# Side Chains Against CbiX: A Minibinder Case Study

The target is the cobalamin biosynthesis protein CbiX, a sirohydrochlorin cobaltochelatase from Betaproteobacteria.

Target sequence: MPLDRDAIVLFAHGSRGARWSEPLLRLQAELLRSHPDLAVPIAYLELQPPTLEESLAALAASGKRRIAVAPVFWARGGHILDDLPGILAAFRQRCPDAEVQVLPVLSELPGITSFLAQAIAGMDAG

Starting binder sequence: SSFEEILEDYEGLDEDDKEELEDLKDYVLTVMFLRLAFKLGNPRIARLILKYIMELFKTKNAKEIKEAIEEFDEELDELEEEEEEEEEEEEEQ

Backbone model:
Amino acid sequence: MPLDRDAIVLFAHGSRGARWSEPLLRLQAELLRSHPDLAVPIAYLELQPPTLEESLAALAASGKRRIAVAPVFWARGGHILDDLPGILAAFRQRCPDAEVQVLPVLSELPGITSFLAQAIAGMDAG
Amino acid sequence: SSFEEILEDYEGLDEDDKEELEDLKDYVLTVMFLRLAFKLGNPRIARLILKYIMELFKTKNAKEIKEAIEEFDEELDELEEEEEEEEEEEEEQ
Repeated sequence: MPLDRDAIVLFAHGSRGARWSEPLLRLQAELLRSHPDLAVPIAYLELQPPTLEESLAALAASGKRRIAVAPVFWARGGHILDDLPGILAAFRQRCPDAEVQVLPVLSELPGITSFLAQAIAGMDAG
Repeated sequence: SSFEEILEDYEGLDEDDKEELEDLKDYVLTVMFLRLAFKLGNPRIARLILKYIMELFKTKNAKEIKEAIEEFDEELDELEEEEEEEEEEEEEQ
């Protein structure tokens, strides 16, 4: 089934080592495998490029118009995502022809409870 | 490992800063849940990952988080070595 988005930005923590997290790269590859026409850039909160602002700007410049931000964070605890509304408001002001929305954090994804229950019951999902 | 990079980002964490501790814990849990999703086809590794996800939920400070990660890495290395030995034995037939 085609998505109703041109792009999904995987928005992650970042690392001082300037190395990509292996699970994050695997997630990107799986999205690209299942949706080959989707743009799936990775953007970082801190410590390495690109920032979310830079990634959103690049997508709009390349003609993407229906953009989702997928926070690769387990929960909304703490203040780690407090800057998102401001970043999105600035993007919408600069690129009014593009749509951007924020997807749920991992703990709020549809199906997460079934995934966890299957893992607990002995990995019946596969 | 990606956990070592995450821990380096939080080196010197002020244990009185509960928001910073919650951020570290969320980051580690995020990596663990992503790993679980990619290891569902290996029940022994998936159960180990889930065990340590549960332990991480119980942690109350950075020291406990670091200890849980170190224990996880040791047990994972042992499991992966066991699986490599089993695959070699199967291929000898």

All structures, contacts and binding effects described here come from computer prediction; none has been measured in a laboratory.

## 1. Positions 33 and 50

The starting design is the first template. One substitution is F to Y at position 33, on the binder's helix 2, where the phenylalanine packs against the target's W74 and L116. The other is L to Y at position 50, on helix 3, where the leucine packs against the target's A119 and I120.

This variant is predicted to bind worse, and the template stays. The model does not settle either tyrosine into a reliable position. Each adds a polar hydroxyl to a largely nonpolar contact, a plausible cause.

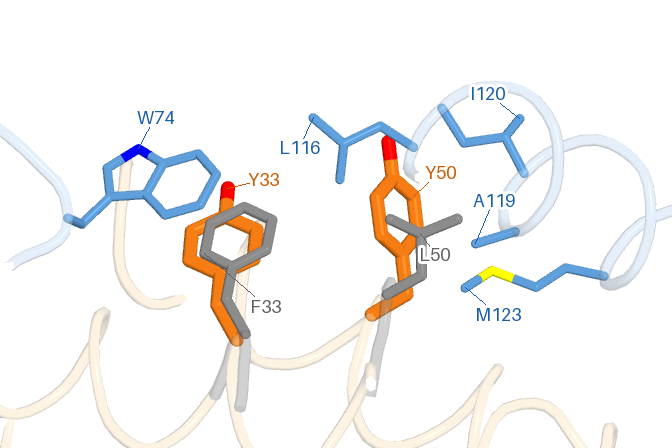
F to Y at position 33 and L to Y at position 50, with the old side chains in gray, the new ones in orange, and the target's W74, L116, A119, I120 and M123 in blue. Only one of the repeated predictions is pictured each time, with dashes for its possible hydrogen bonds; some don't hold up in repeat predictions, and the text doesn't count them.

## 2. Positions 8 and 39

On helix 1, E to Q at position 8 replaces a glutamate that only grazes the target's R16. On helix 2, K to L at position 39 replaces a lysine with no steady target contact.

The variant is predicted to bind about as well as the template, which is kept. Neither new residue holds a target contact, although the binder's F38 no longer packs against the target's P23. Little change is unsurprising for side chains at the margin.

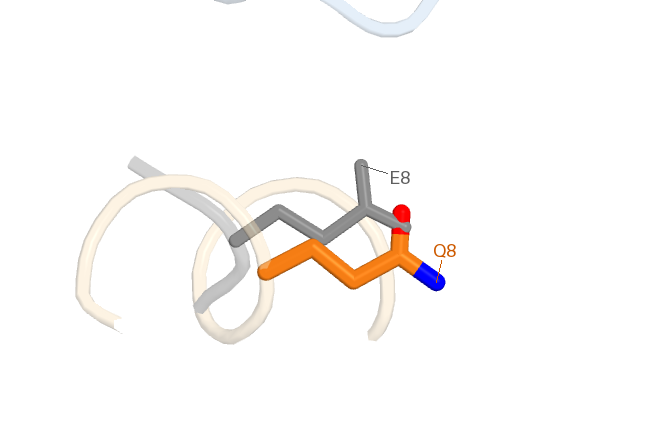
E to Q at position 8, with no target residue close enough to be drawn.

## 3. Positions 19 and 27

Both substitutions are on helix 2. E to D at position 19 shortens an acid that packs against the target's H79 and hydrogen-bonds to it. Y to F at position 27 removes the hydroxyl from a tyrosine that packs against the target's H13 and hydrogen-bonds to the backbone of G14.

The pair is predicted to bind better, so D19 and F27 enter the template. D19 keeps only the packing on H79, while F27 packs on both H13 and W20. A less polar ring probably suits the neighborhood of W20, though the two effects are not separated.

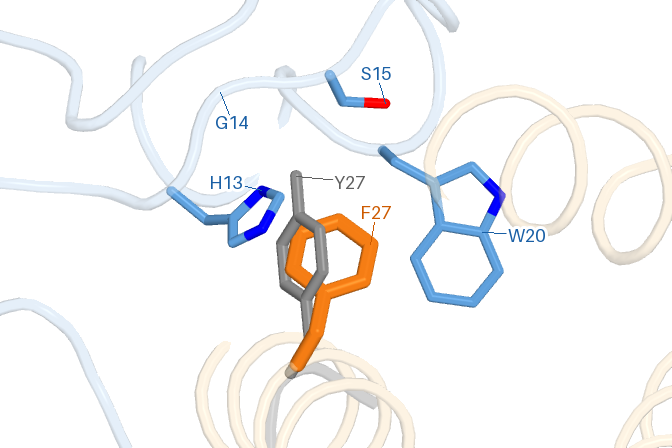
Y to F at position 27, near the target's H13, G14, S15 and W20.

## 4. Positions 5 and 26

E to Y at position 5 alters a helix 1 residue that packs against the target's G17. D to E at position 26 lengthens a helix 2 acid that packs on the target's W74 and hydrogen-bonds to the backbone of W74 and A75.

Together they are predicted to bind worse, leaving the template unchanged. Y5 packs on R19 instead, and E26 keeps its hydrogen bonds while also reaching A75 and I80. The binder's L29 loses its packing on W74. One likely factor is the missing negative charge beside the positive R19.

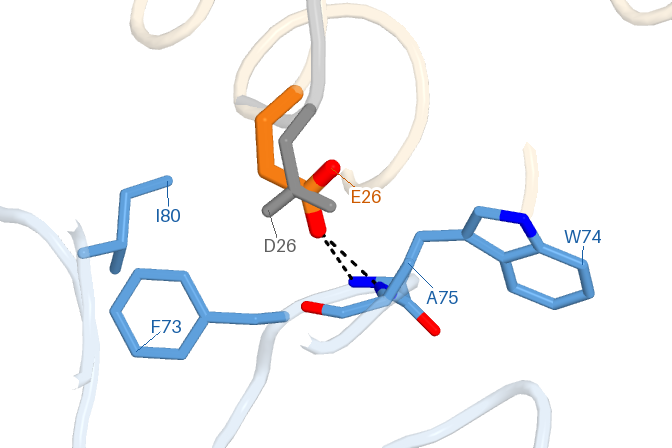
D to E at position 26, near the target's F73, W74, A75 and I80.

## 5. Positions 33 and 46

F to L at position 33 returns to the helix 2 phenylalanine packed on the target's W74 and L116. A to M at position 46 enlarges a helix 3 alanine that only brushes the target's M123.

Predicted to bind worse, this variant is set aside. L33 still packs on W74 and exchanges L116 for L106 and I112; M46 packs on A119. The binder's D9 loses contact with L47. Leucine is nonpolar but lacks an aromatic ring to set against W74, which may matter.

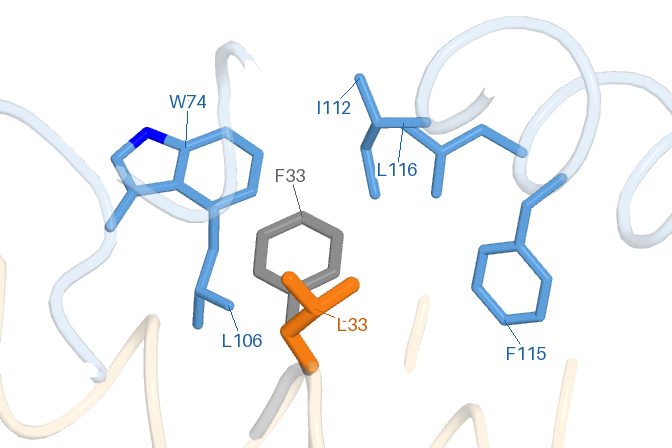
F to L at position 33, among the target's W74, L106, I112, F115 and L116.

## 6. Positions 22 and 23

Two neighbors on helix 2 change. E to S at position 22 replaces a glutamate skimming the target's G77 and G78, and D to W at position 23 replaces an aspartate packed on the target's I80.

The result is predicted to bind worse than the template, which remains in place. S22 has no steady contact, W23 still packs on I80, and the binder's D9 gains packing on R16. These contacts do not explain the loss.

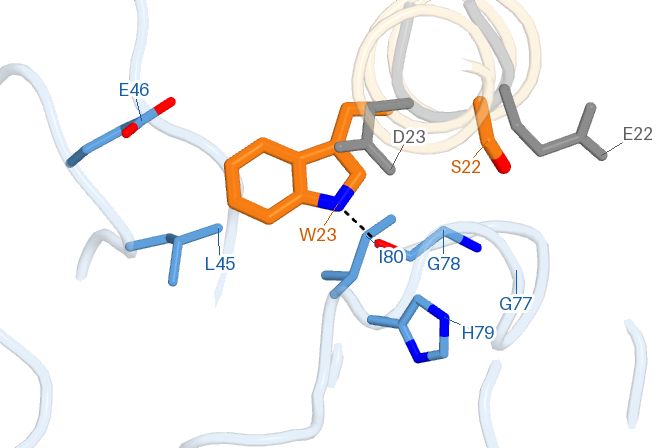
E to S at position 22 and D to W at position 23, near the target's L45, E46, G77, G78, H79 and I80.

## 7. Positions 6 and 23

I to F at position 6 enlarges a helix 1 residue that packs on the target's W20. D to G at position 23 strips the side chain from the helix 2 aspartate packed on I80.

Here the variant is predicted to bind much worse, and it is not carried forward. F6 still packs on W20, where the binder's F3 joins it, and D9 gains R16. G23 merely grazes G78 and I80. With no side chain, glycine has little to offer there, a likely part of the loss.

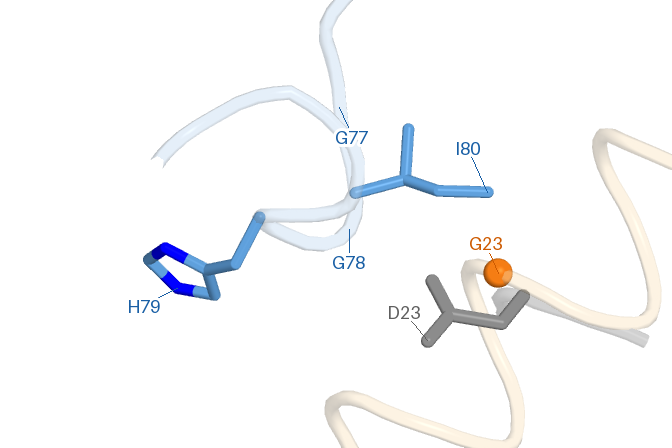
D to G at position 23, near the target's G77, G78, H79 and I80.

## 8. Positions 26 and 33

On helix 2, D to Y at position 26 replaces the aspartate that packs on the target's W74 and hydrogen-bonds to the backbone of W74 and A75. F to M at position 33 replaces the phenylalanine packed on W74 and L116.

The template survives, since this variant is predicted to bind worse. Y26 packs on W74, A75 and G77 but makes neither hydrogen bond; M33 keeps both of its predecessor's contacts. Losing the polar pairing at position 26 is a reasonable suspect.

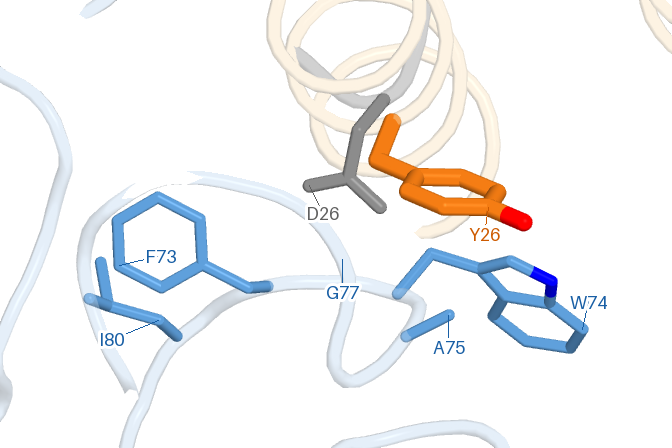
D to Y at position 26, near the target's F73, W74, A75, G77 and I80.

## 9. Positions 2 and 26

S to A at position 2 changes a helix 1 residue without steady target contact. D to N at position 26 removes the charge from the helix 2 aspartate, which packs on the target's W74 and hydrogen-bonds to the backbone of W74 and A75.

This combination is predicted to bind better, and the template now carries A2 and N26. A2 packs on R19 and W20. N26 keeps both hydrogen bonds and packs on A75, while the binder's D9 gains R16. Asparagine can evidently supply the polar contact without a charge, but the gain belongs to the pair.

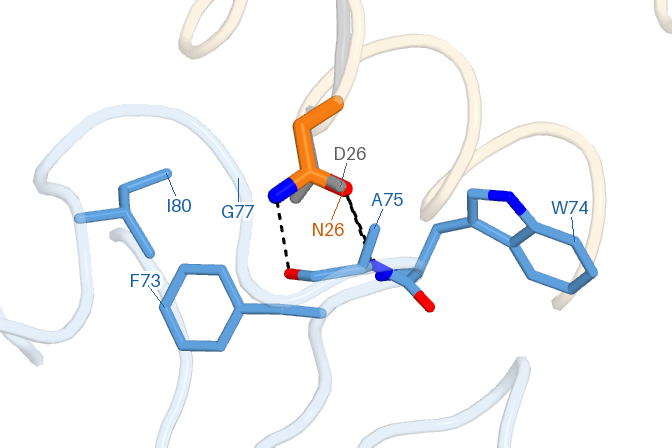
D to N at position 26, near the target's F73, W74, A75, G77 and I80.

## 10. Positions 5 and 19

E to N at position 5 alters a helix 1 glutamate that packs on the target's G17 and R19, forms a salt bridge with R19, and hydrogen-bonds to the backbone of A18 and R19. D to N at position 19 alters the helix 2 aspartate packed on H79.

Predicted to bind worse, the pair leaves the template as it was. N5 touches only G17, whereas N19 keeps its packing and gains a hydrogen bond to H79. The binder's D9 also loses R16. Uncharged asparagine cannot form the salt bridge to R19, which probably contributes.

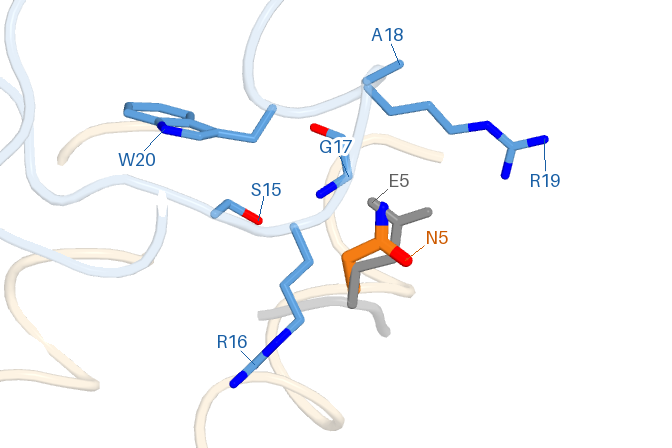
E to N at position 5, near the target's S15, R16, G17, A18, R19 and W20.

## 11. Positions 6 and 34

I to F at position 6 again enlarges the helix 1 residue on the target's W20. L to M at position 34 changes a helix 2 leucine packed on the target's P23 and V72.

The variant is predicted to bind worse, and the template holds. F6 stays on W20, and M34 adds L24 and L27 to its contacts. The backbone of the binder's E8 gains a hydrogen bond to R16, but E5 loses its hydrogen bonds to the backbone of A18 and R19. That polar loss may outweigh the extra packing.

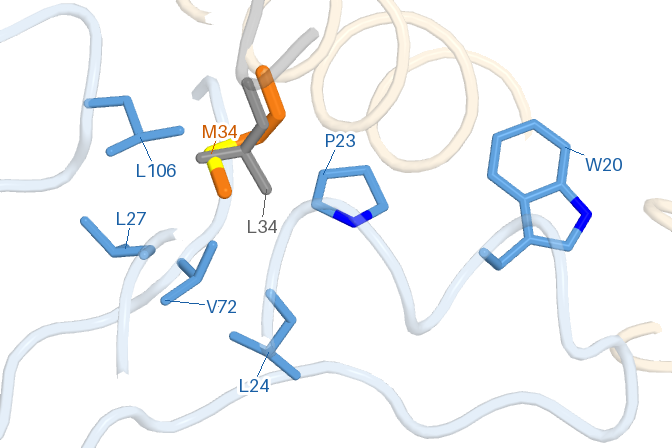
L to M at position 34, near the target's W20, P23, L24, L27, V72 and L106.

## 12. Positions 29 and 37

On helix 2, L to I at position 29 reshapes a residue packed on the target's W74, and A to V at position 37 enlarges one packed on the target's F115.

Prediction has this variant binding better, so I29 and V37 join the template. Both keep their contacts. Nearby, the binder's F33 exchanges L116 for I112 and F115, while L36 loses F115 and F38 loses L27. Both new side chains remain nonpolar, as their neighbors would suggest, but the mixed contact changes do not explain the gain.

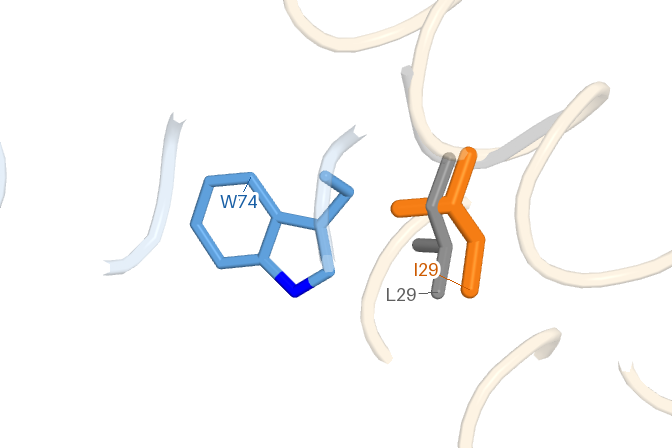
L to I at position 29, beside the target's W74.

## 13. Positions 34 and 35

L to M at position 34 again changes the helix 2 leucine on the target's P23 and V72. Beside it, R to I at position 35 replaces an arginine that just reaches P23.

This version is predicted to bind worse and is dropped. M34 and I35 keep their predecessors' contacts, but the binder's I6 no longer packs on W20. Nothing at the two altered positions accounts for the result.

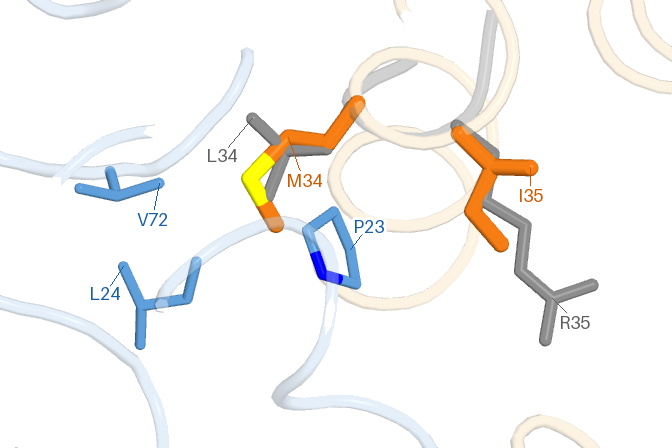
L to M at position 34 and R to I at position 35, near the target's P23, L24 and V72.

## 14. Positions 13 and 44

L to I at position 13 lies in a loop, and R to K at position 44 lies on helix 3. Neither original residue has a steady target contact.

The variant is predicted to bind about equally well, and the template is retained. The new residues also stay clear of the target. Both changes are conservative, one nonpolar for nonpolar and the other positive for positive.

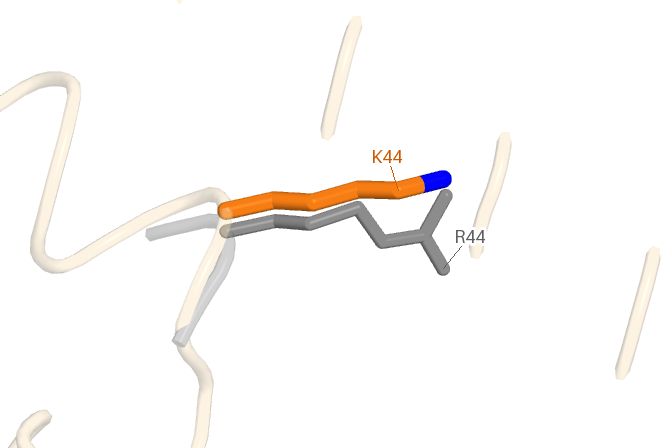
R to K at position 44, with no target residue close enough to be drawn.

## 15. Positions 9 and 35

D to W at position 9 replaces a helix 1 aspartate that packs on the target's S15, R16 and L47, hydrogen-bonds to S15 and the backbone of R16, and forms a salt bridge with R16. R to K at position 35 alters the helix 2 arginine grazing P23.

The pair is predicted to bind much worse, so the template stands. W9 packs only on H13, and K35 still grazes P23. The binder's E5 gains S15 but loses its salt bridge with R19. Tryptophan carries no charge to pair with R16, a probable contributor.

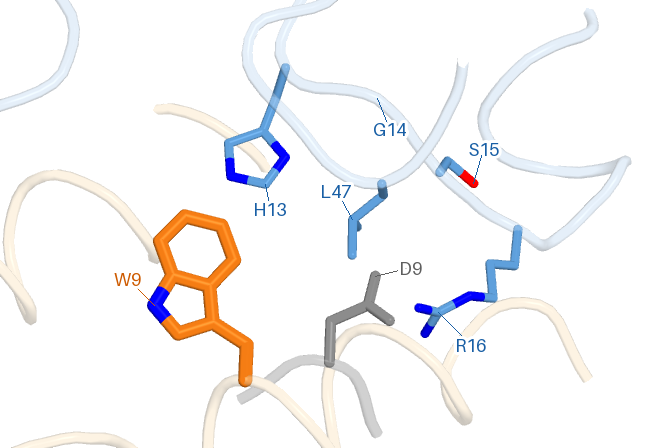
D to W at position 9, near the target's H13, G14, S15, R16 and L47.

## 16. Positions 2 and 47

A to K at position 2 replaces the small helix 1 residue packed on the target's R19 and W20. R to G at position 47 removes a helix 3 side chain that packs on the target's M123 and hydrogen-bonds to its backbone.

Much worse binding is predicted, and neither change is kept. K2 touches R19 but not W20, G47 barely meets M123, and the binder's E5 loses its backbone hydrogen bonds to A18 and R19. Lysine brings positive charge toward R19, which is likely unfavorable.

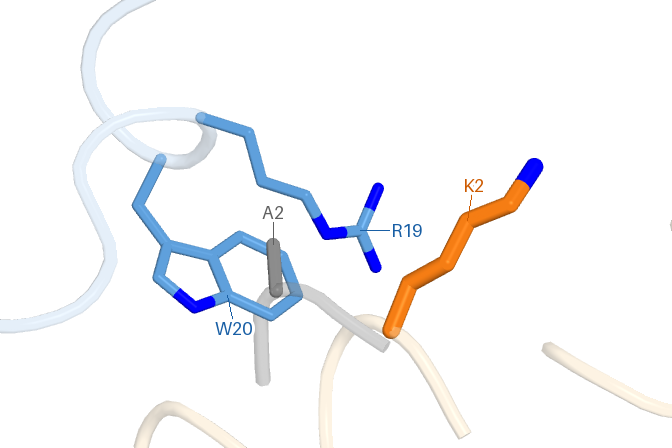
A to K at position 2, near the target's R19 and W20.

## 17. Positions 26 and 27

On helix 2, N to A at position 26 replaces the asparagine that packs on the target's A75 and I80 and hydrogen-bonds to the backbone of W74 and A75. F to Q at position 27 replaces the phenylalanine packed on H13, G14, S15 and W20.

The variant is predicted to bind much worse, and the template is unchanged. A26 only skims W74, A75 and G77. Q27 packs on H13 and hydrogen-bonds to it, but leaves the other three. Each position seems to lose the character it needs: polar at 26, aromatic at 27.

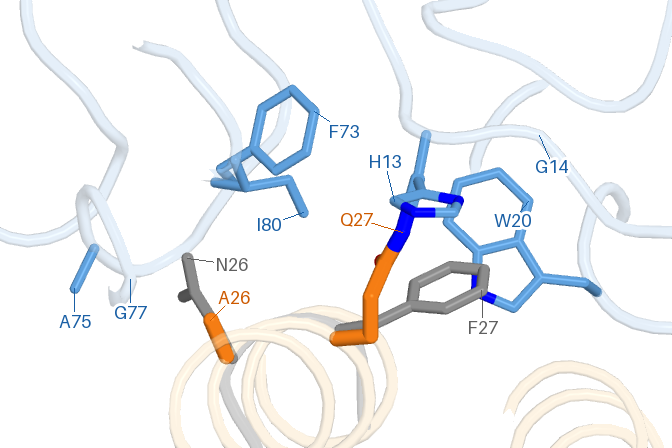
N to A at position 26 and F to Q at position 27, near the target's H13, G14, W20, F73, A75, G77 and I80.

## 18. Positions 5 and 50

E to F at position 5 replaces the helix 1 glutamate with its salt bridge to the target's R19 and hydrogen bonds to the backbone of A18 and R19. L to T at position 50 replaces the helix 3 leucine packed on I120 and M123.

This variant is predicted to bind much worse and is not adopted. F5 packs on S15, G17 and W20, T50 keeps only I120, and the binder's A2 and I6 both lose W20. Phenylalanine cannot replace the charge facing R19, a likely part of the cost.

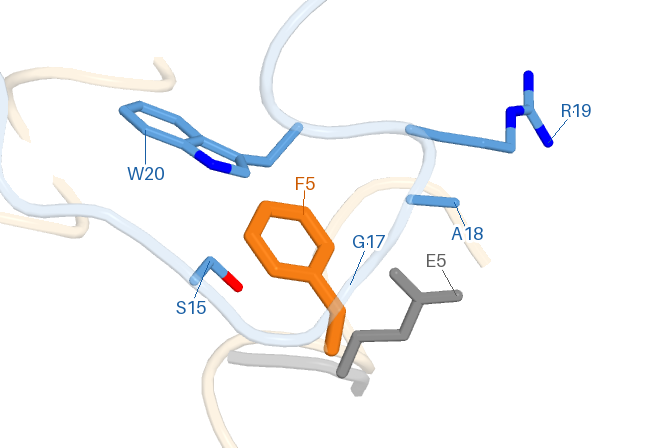
E to F at position 5, near the target's S15, G17, A18, R19 and W20.

## The resulting design

The best design is the template carrying A2, D19, N26, F27, I29 and V37. It is predicted to bind much better than the starting design.

Final binder sequence: SAFEEILEDYEGLDEDDKDELEDLKNFVITVMFLRLVFKLGNPRIARLILKYIMELFKTKNAKEIKEAIEEFDEELDELEEEEEEEEEEEEEQ

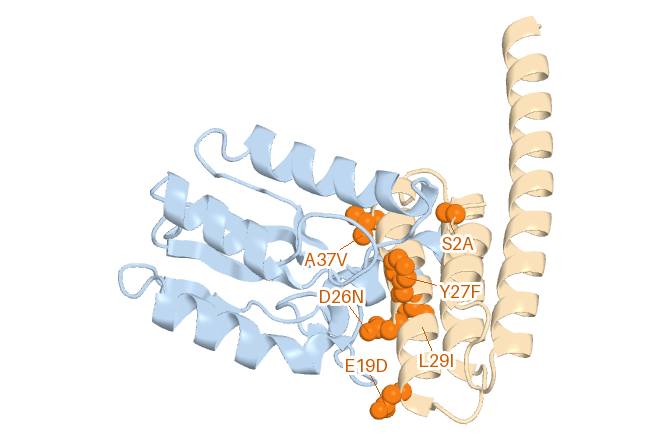
The whole final complex, with the target in pale blue, the binder in pale orange, and the side chains that differ from the start as orange spheres.

## What this target wants from a binder

Every variant changes two positions at once, so these lessons are tendencies rather than isolated effects.

On helix 1, the predictions favor acids facing the target's arginines: E5 toward R19 and D9 toward R16. Tyrosine, asparagine and phenylalanine at position 5, and tryptophan at position 9, all appear in weaker predicted binders. Position 2 favors a small nonpolar residue by W20, not a lysine near R19.

On helix 2, position 26 favors a compact polar side chain that hydrogen-bonds to the backbone of W74 and A75; asparagine appears in a better variant, while glutamate, tyrosine and alanine appear in worse ones. Position 27 favors phenylalanine against H13 and W20. Position 33 favors phenylalanine near W74, since tyrosine, leucine and methionine all come with losses. Position 23 favors its aspartate over tryptophan or glycine, and positions 29 and 37 accept branched nonpolar residues.

On helix 3, position 50 favors leucine against I120 and M123 over tyrosine or threonine, and R47 is best left in place. Avoid giving up charge opposite the arginines or putting polar groups into the nonpolar patch. Extra packing alone is no guarantee of better predicted binding, and changes away from the target, as at positions 13 and 44, do little.